# Fitting a helical minibinder to an RNA pseudouridylate synthase

How does a small protein grip a surface that is both oily and charged? At this site on an RNA pseudouridylate synthase from Eubacteriales, phenylalanines and leucines lie beside arginines and glutamates. A binder must cover the hydrocarbon without stranding the charges. Every structure and outcome here comes from computation, and none from a binding experiment.

Here is the target: MKILYETKNLIVVVKPAGVLSEESGNKQSVPLLLRRMFLEKGAKDPRFFTVHRLDRDVGGVMVLAKNSPTAGELSAKIAARQAEKEYFAVVKGLPPEEGVLEDLLFRDSKSGKTYVVDRMRTGVKEARLSFVRLGIGEISGEPCALVRVRLYTGRTHQIRVQFASRGFPLVGDRRYGSQDKENFPALFSAHLAIPGFFDCRALPEDSPFSLFENAFFF

And here is our 68-residue starting binder: SARAMLREIIENGGDPVEIMRAFRALQRELPGVTKEEFVRALHDAARRVPGTLAEKLALVRAELRRRR

Predicted starting complex, target first:
Amino acid sequence: MKILYETKNLIVVVKPAGVLSEESGNKQSVPLLLRRMFLEKGAKDPRFFTVHRLDRDVGGVMVLAKNSPTAGELSAKIAARQAEKEYFAVVKGLPPEEGVLEDLLFRDSKSGKTYVVDRMRTGVKEARLSFVRLGIGEISGEPCALVRVRLYTGRTHQIRVQFASRGFPLVGDRRYGSQDKENFPALFSAHLAIPGFFDCRALPEDSPFSLFENAFFF
Amino acid sequence: SARAMLREIIENGGDPVEIMRAFRALQRELPGVTKEEFVRALHDAARRVPGTLAEKLALVRAELRRRR
Repeated sequence: MKILYETKNLIVVVKPAGVLSEESGNKQSVPLLLRRMFLEKGAKDPRFFTVHRLDRDVGGVMVLAKNSPTAGELSAKIAARQAEKEYFAVVKGLPPEEGVLEDLLFRDSKSGKTYVVDRMRTGVKEARLSFVRLGIGEISGEPCALVRVRLYTGRTHQIRVQFASRGFPLVGDRRYGSQDKENFPALFSAHLAIPGFFDCRALPEDSPFSLFENAFFF
Repeated sequence: SARAMLREIIENGGDPVEIMRAFRALQRELPGVTKEEFVRALHDAARRVPGTLAEKLALVRAELRRRR
């Protein structure tokens, strides 16, 4: 697992897709992978605290605290919307060149699926993102597009459901309406920054992002 | 290589979209500018000069214009 930045108090990594953001029983997770890495380096009691999550299937930039006071501080800054969060996604179809998506989202805990709903009620939360279309491509004869997404809120499956609700489901996102062969949604956490603490970026290099190499390496 | 230099710039906080757009704008202004020349100039600026990406890109533009 790649480390992008490290201090005494925090660590910024590139989470692999398919790895959990926080500990859950015997499953692979970022904290457990980091603990193993640091124990192998001779650290006595390395500790890593999850302060925000990416979906299991979503890779990219992620920060962890190395002590409890820093975990509280980072969590507070993230809850106060003081983190800059950007993603790259590949969607099916041709969305507008840019836009703002604002919705009310409800997460059904039994199914694990998030829905766009039309009124505020218990369990419903506001969601907002903006996007810019960076490139147009084609997968198996069907149009697709690379978008850069800026998050203003961090709701479960937010990017996936907001784009799907407009008819632009993410490539590989079978839960939200894609019937592609890919196992994971084409979504990558590309930029995470908290002013005064860190500013880190990573690039997605795998399919379908590789179709848009000109957007990254011109 | 230019690809490796560009990756290093991006991983240290350089916005790849801003970099790409700056290169394309400079190519329109100075048609002879190659990707290799641009990326090397940006890599050198990033190592030698503190500042924002926008400031480094402005220095790169000035330097490449001067060479013409």

At the outset, the binder's three helices gather around the target's C-terminal Phe217 and Phe218, while the loop after helix 1 meets target Arg148 and Arg201. Each variant is built on the running best and compared with it.

## 1. Position 13

We begin with p.Gly13Met. The binder's Gly13, in the loop, makes a backbone hydrogen bond to target Arg201.

The replacement is predicted to impair binding. Met13 finds no lasting partner, and binder Asp15 loses its salt bridge to Arg201, although binder Arg3 now leans against target Glu213. Glycine allows unusual backbone angles, so methionine may reshape the loop without offering anything in return.

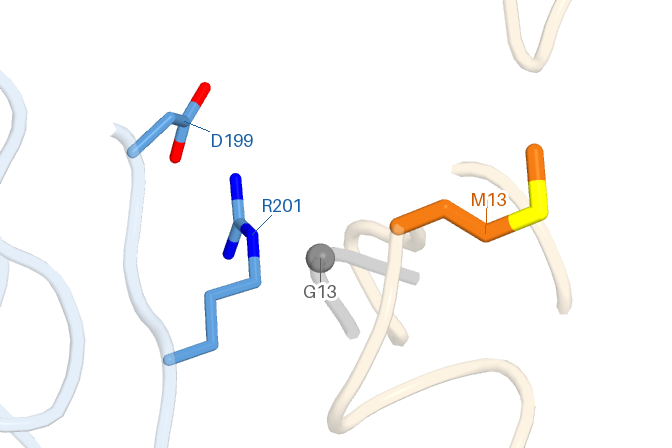
The site of p.Gly13Met near target Asp199 and Arg201, with the old residue gray, the new one orange and the target's residues blue. The close-ups each come from a single predicted structure, whose polar contacts are dashed; some don't hold up in repeat predictions, and the text doesn't count them.

## 2. Position 3

Next comes p.Arg3Glu. In helix 1, Arg3 forms a salt bridge with target Glu213 and rests against target Phe217.

Predicted affinity is essentially unchanged, so we keep the starting design. Glu3 has no persistent contact with the target. Apparently the salt bridge contributes little, as is common where water competes for both charges.

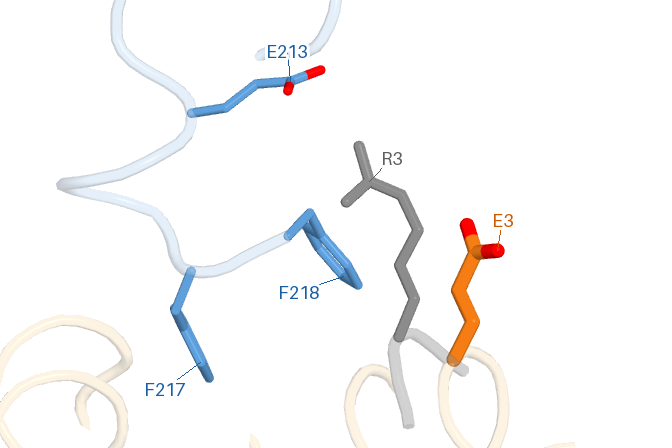
A close view of p.Arg3Glu with target Glu213, Phe217 and Phe218.

## 3. Positions 6, 13, 16 and 20

Now take p.Leu6Ala/p.Gly13Asn/p.Pro16Ile/p.Met20Arg. In helix 1, Leu6 touches target Phe217 and Phe218, and Gly13 has its loop bond to target Arg201. In helix 2, Pro16 lies against target Arg201 and Leu203, and Met20 against Phe218.

This variant comes out ahead in the prediction and becomes the running best. Ile16 reaches a hydrophobic cluster of target Phe88, Leu134, Phe216 and Phe218. Arg20 keeps Phe218, lies along Leu134 and hydrogen-bonds to that leucine's backbone. Ala6 retains both phenylalanines, while Asn13 loses the Arg201 bond. Binder Arg3 trades target Glu213 for a hydrogen bond to Asn214. Fuller burial by helix 2 is a plausible explanation, but we cannot credit any one replacement.

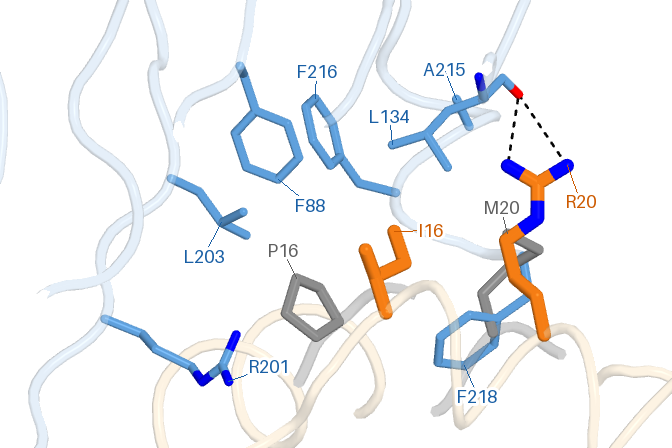
The replacements p.Pro16Ile/p.Met20Arg among target Phe88, Leu134, Phe216 and Phe218.

## 4. Positions 2, 13, 19 and 20

Consider p.Ala2Met/p.Asn13Leu/p.Ile19Val/p.Arg20Gln. Ala2, in helix 1, touches target Phe217, and Asn13 has no steady partner. Ile19 and Arg20, in helix 2, both meet target Phe218, and Arg20 also holds target Leu134.

Predicted affinity is much lower. Met2 leaves Phe217, and Leu13 stays unengaged. Val19 and Gln20 keep Phe218, but the glutamine gives up Leu134 and bonds to the backbone of target Ala215. Binder Ile10 also loses target Phe216. Hydrophobic coverage seems to thin in several places at once.

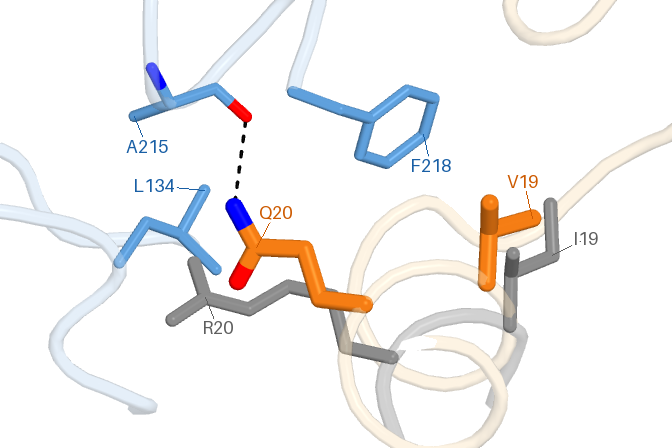
The replacements p.Ile19Val/p.Arg20Gln beside target Leu134, Ala215 and Phe218.

## 5. Positions 2, 3, 6 and 11

With p.Ala2Phe/p.Arg3Trp/p.Ala6Val/p.Glu11Trp we stay within helix 1. The first three original residues touch target Phe217. Arg3 also bonds to target Asn214, Ala6 reaches Phe218, and Glu11 lies against Leu203.

The variant underperforms badly in silico. No reliable bound arrangement emerges, so we have no new contacts to read. Four larger side chains, three of them aromatic, may crowd the helix off the target.

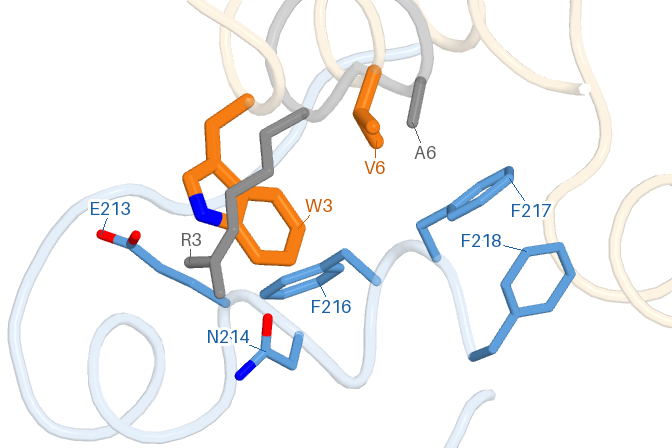
A view of p.Arg3Trp/p.Ala6Val near target Asn214, Phe217 and Phe218.

## 6. Position 15

We return to the loop for p.Asp15Ile. Asp15 forms salt bridges with target Arg148 and Arg150, despite the nearby negative charge of target Glu86.

This single replacement is predicted to impair binding severely, and the binder's placement becomes uncertain. Isoleucine cannot pair with either arginine, which suggests that the carboxylate is an anchor. Aspartate also often caps the start of a helix, so helix 2 itself may suffer.

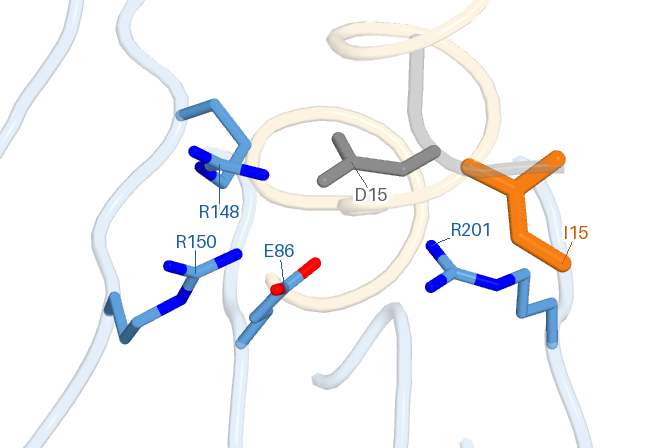
The replacement p.Asp15Ile, overlaid on the running best's pose, with target Glu86, Arg148, Arg150 and Arg201.

## 7. Position 7

Our next variant is p.Arg7Ile. From helix 1, Arg7 lies against target Leu203 and forms a salt bridge with target Glu205.

It comes out behind in the prediction. Ile7 keeps Leu203 but loses the salt bridge, and binder Arg3 switches from target Asn214 back to Glu213. Arginine probably suits this spot because its hydrocarbon stem covers the leucine while its tip serves a polar neighbor.

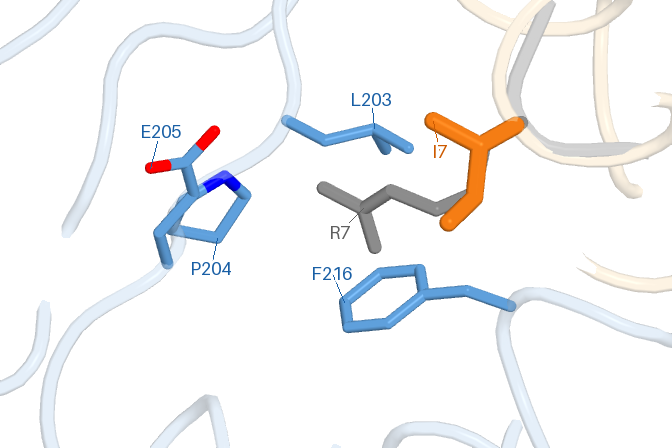
A close view of p.Arg7Ile with target Leu203, Pro204 and Glu205.

## 8. Positions 11 and 41

Here we have p.Glu11Arg/p.Ala41Val. Glu11, in helix 1, touches target Leu203. Ala41, in helix 3, makes no regular contact with the target.

The pair is predicted to improve binding, and we carry both forward. Arg11 still touches Leu203, Val41 stays off the interface, and binder Lys35 loses a hydrogen bond to the backbone of target Phe218. These contacts do not explain the gain. A positive charge near target Glu205 could help, as could firmer packing within the binder.

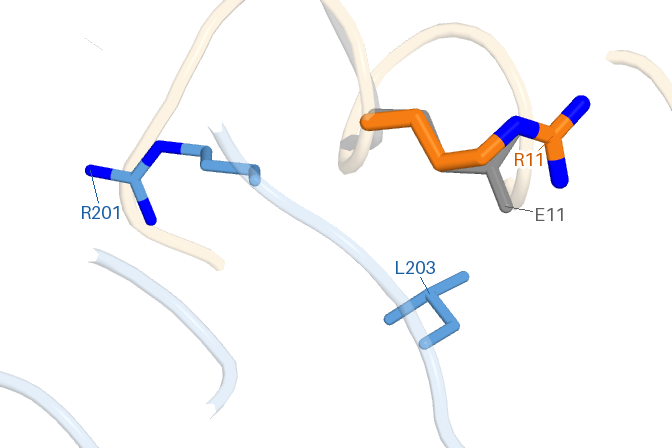
The replacement p.Glu11Arg near target Arg201 and Leu203.

## 9. Positions 2 and 10

Now we try p.Ala2Gln/p.Ile10Tyr, both in helix 1. Ala2 touches target Phe217, and Ile10 sits against target Leu203, Phe216 and Phe218.

Predicted affinity is lower. Gln2 loses Phe217. Tyr10 hydrogen-bonds to target Glu86 and the backbone of Ala190, and meets Phe88, Arg201, Ala202 and Leu203. Yet it abandons Phe216 and Phe218, and binder Ala6 loses Phe218 too. The new bonds may not repay the lost phenylalanine contacts, though either replacement could be responsible.

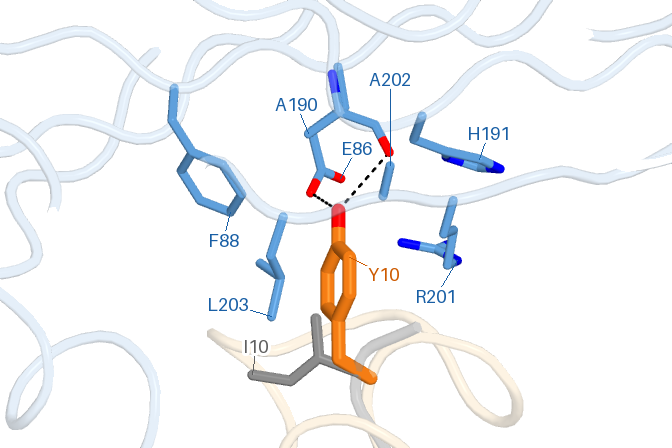
The replacement p.Ile10Tyr among target Glu86, Phe88, Ala190, Arg201 and Leu203.

## 10. Position 10

What about p.Ile10Leu? We start again from isoleucine against target Leu203, Phe216 and Phe218, and substitute its isomer.

Leucine outperforms isoleucine in silico and joins the running best. It touches the same three residues, so the contacts alone give no reason. Branching farther from the backbone may fit this patch more snugly, and leucine is generally the better helix former.

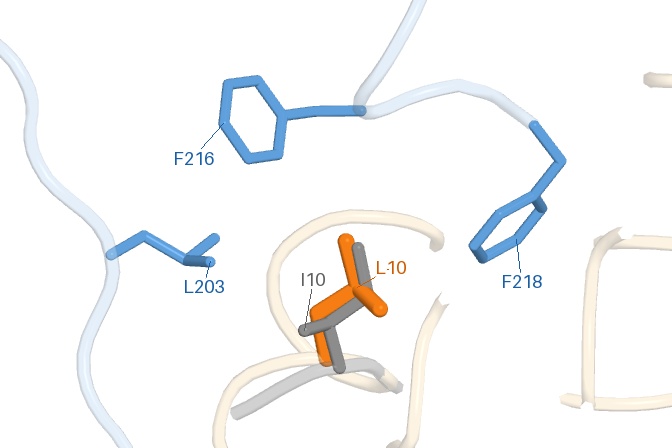
A close view of p.Ile10Leu with target Leu203, Phe216 and Phe218.

## 11. Positions 6, 10, 36 and 39

Take p.Ala6Lys/p.Leu10Glu/p.Glu36Phe/p.Val39Ile. Ala6 in helix 1 and Val39 in helix 3 both touch target Phe217 and Phe218. Leu10 covers target Leu203, Phe216 and Phe218, while Glu36, in helix 3, borders Phe217.

The variant falls far behind in the prediction, with no dependable model of the complex. Burying charges at positions 6 and 10 would be costly, though the added bulk on helix 3 may also contribute.

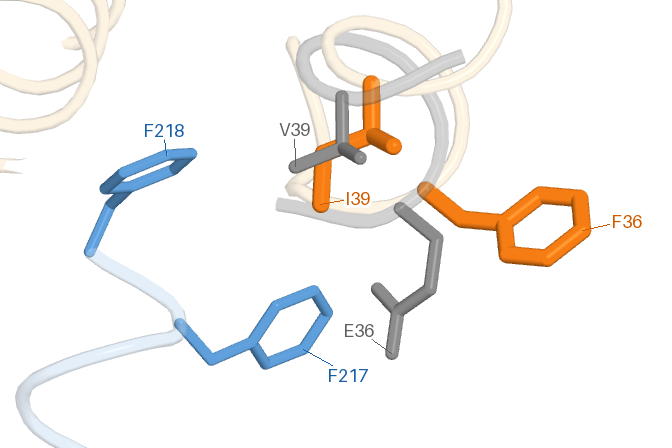
The replacements p.Glu36Phe/p.Val39Ile, overlaid on the running best's pose, beside target Phe217 and Phe218.

## 12. Positions 14, 15, 23 and 39

Next is p.Gly14Ala/p.Asp15Asn/p.Phe23Ile/p.Val39Tyr. In the loop, Gly14 makes a backbone bond to target Arg201, and Asp15 pairs with target Arg148 and Arg150. Phe23, in helix 2, only grazes target Phe218, while Val39 meets both Phe217 and Phe218.

Predicted affinity drops sharply, and the binder finds no convincing position. Asparagine keeps aspartate's shape without its charge, so the result fits the idea of an anchor at position 15. With three other replacements present, it cannot confirm that idea.

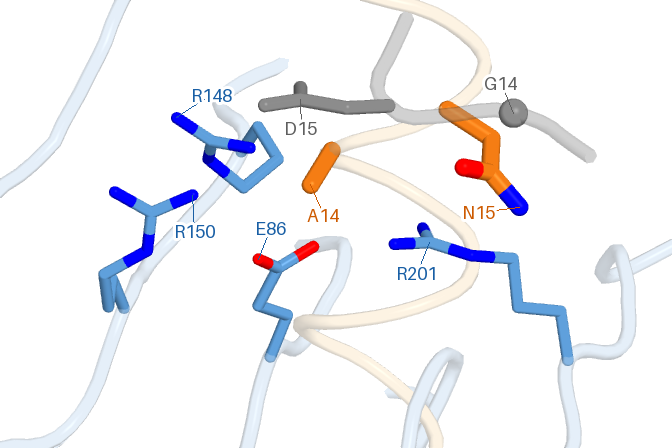
The replacements p.Gly14Ala/p.Asp15Asn, overlaid on the running best's pose, with target Arg148, Arg150 and Arg201.

## 13. Positions 6 and 36

We turn to p.Ala6Lys/p.Glu36Gln. Ala6 faces target Phe217 and Phe218, and Glu36 flanks Phe217.

Together they are predicted to impair binding greatly, again leaving the docking unresolved. Lysine is the likelier cause, being long and charged where a methyl group meets two rings. Still, it is never tested alone.

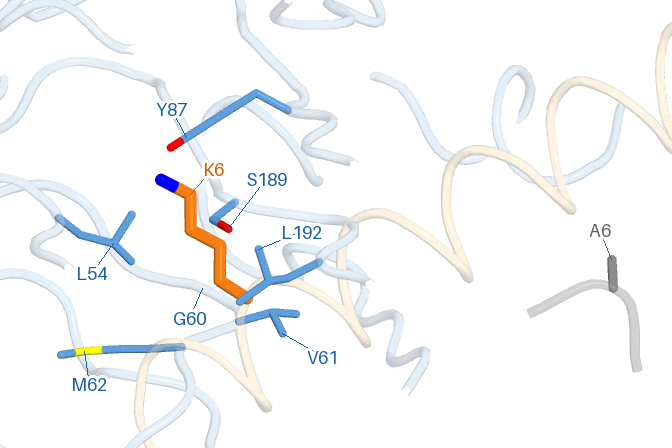
The replacement p.Ala6Lys, overlaid on the running best's pose, with target residues including Leu54, Met62, Tyr87 and Leu192.

## 14. Position 39

Consider p.Val39Leu, which adds one carbon. From helix 3, Val39 touches target Phe217 and Phe218.

Leucine underperforms by a wide margin in silico. It keeps only Phe218. Across on helix 1, binder Ala2 loses Phe217, and Ala6 and Leu10 lose Phe218, although Arg7 picks up Phe217. The longer side chain probably shifts the target's rings out of the seat that the helices form together.

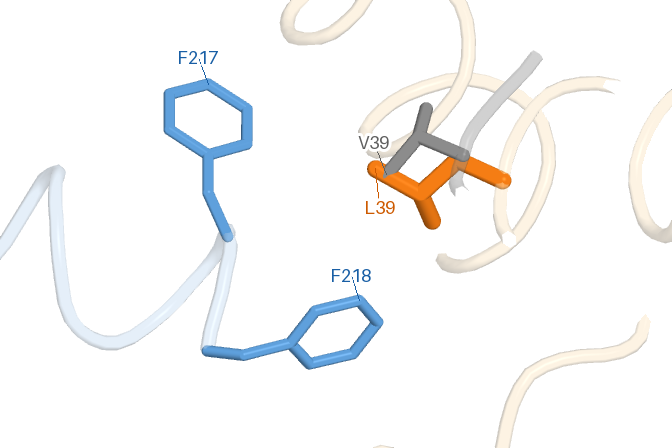
A close view of p.Val39Leu with target Phe217 and Phe218.

## 15. Positions 8, 16, 17 and 43

Now comes p.Glu8Arg/p.Ile16Val/p.Val17Arg/p.His43Ala. Glu8 in helix 1 and His43 in helix 3 have no stable target partners. Ile16 contacts target Phe88, Leu134, Phe216 and Phe218, and Val17 lies against target Val132 and Arg148.

This variant comes out far behind in the prediction, with no trustworthy binding geometry. Valine might underfill the cluster at position 16, and Arg17 might be repelled by target Arg148. We cannot separate these possibilities.

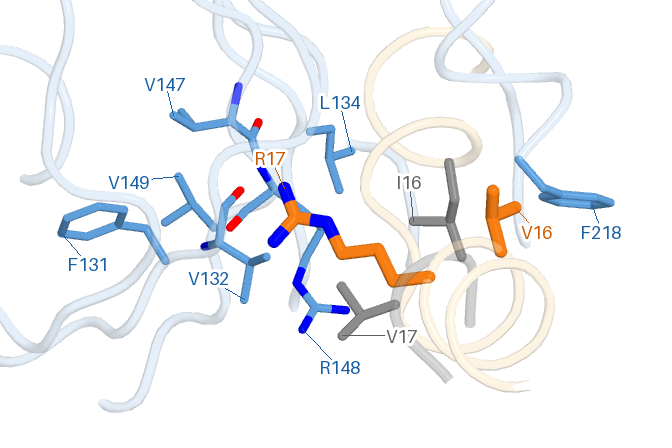
The replacements p.Ile16Val/p.Val17Arg, overlaid on the running best's pose, near target Val132, Leu134, Arg148 and Phe218.

## 16. Position 2

Here p.Ala2Phe appears alone. Ala2, near the start of helix 1, touches target Phe217.

Predicted affinity is far lower. Phe2 does meet Phe217, but binder Lys35 and Val39 both lose it. The new ring seems to draw or push the target's ring away from helix 3.

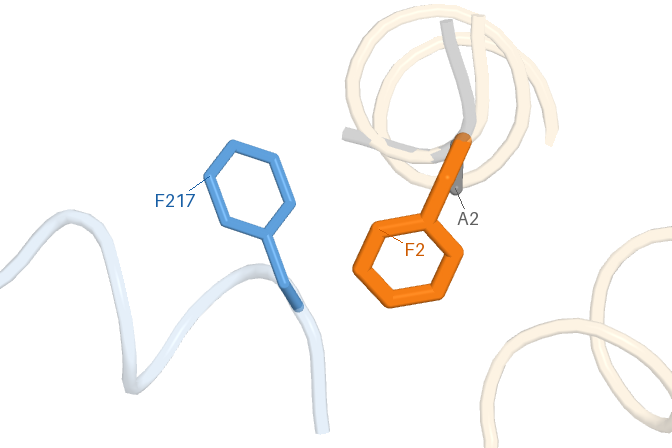
A close view of p.Ala2Phe with target Phe217.

## What this target wants

The best design overall is variant 10, carrying p.Leu6Ala/p.Ile10Leu/p.Glu11Arg/p.Gly13Asn/p.Pro16Ile/p.Met20Arg/p.Ala41Val. It comes out far ahead of the start in the prediction, with a confidently modelled interface.

Its sequence is: SARAMAREILRNNGDIVEIRRAFRALQRELPGVTKEEFVRVLHDAARRVPGTLAEKLALVRAELRRRR

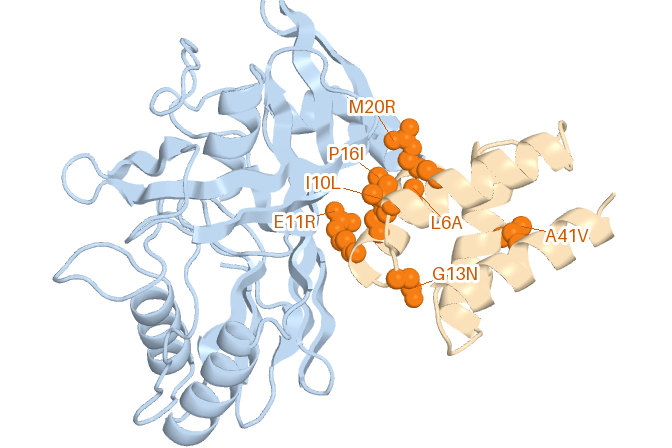
The whole final complex, with the target pale blue, the binder pale orange and side chains that differ from the start as orange spheres.

The predictions favor a close hydrophobic fit around target Phe216, Phe217 and Phe218. On the binder, that means leucine at 10, alanine at 2 and valine at 39, each supported by a single replacement. Alanine at 6 and isoleucine at 16 complete the fit, though the evidence for them comes from combined changes.

Around this core, the predictions favor aspartate at 15, facing target Arg148 and Arg150, and arginine at 7, covering target Leu203 and bonding in this design to the backbone of Pro204. Less certainly, they favor arginine at 11, which here pairs with target Glu205, and at 20, along target Leu134. The charge at position 3 appears to matter little in the starting design.

They argue against extra bulk beside Phe217, against losing the loop's carboxylate, and probably against charges at 6 and 10. Above all, avoid a new contact that pulls the target's phenylalanines away from the rest of the binder.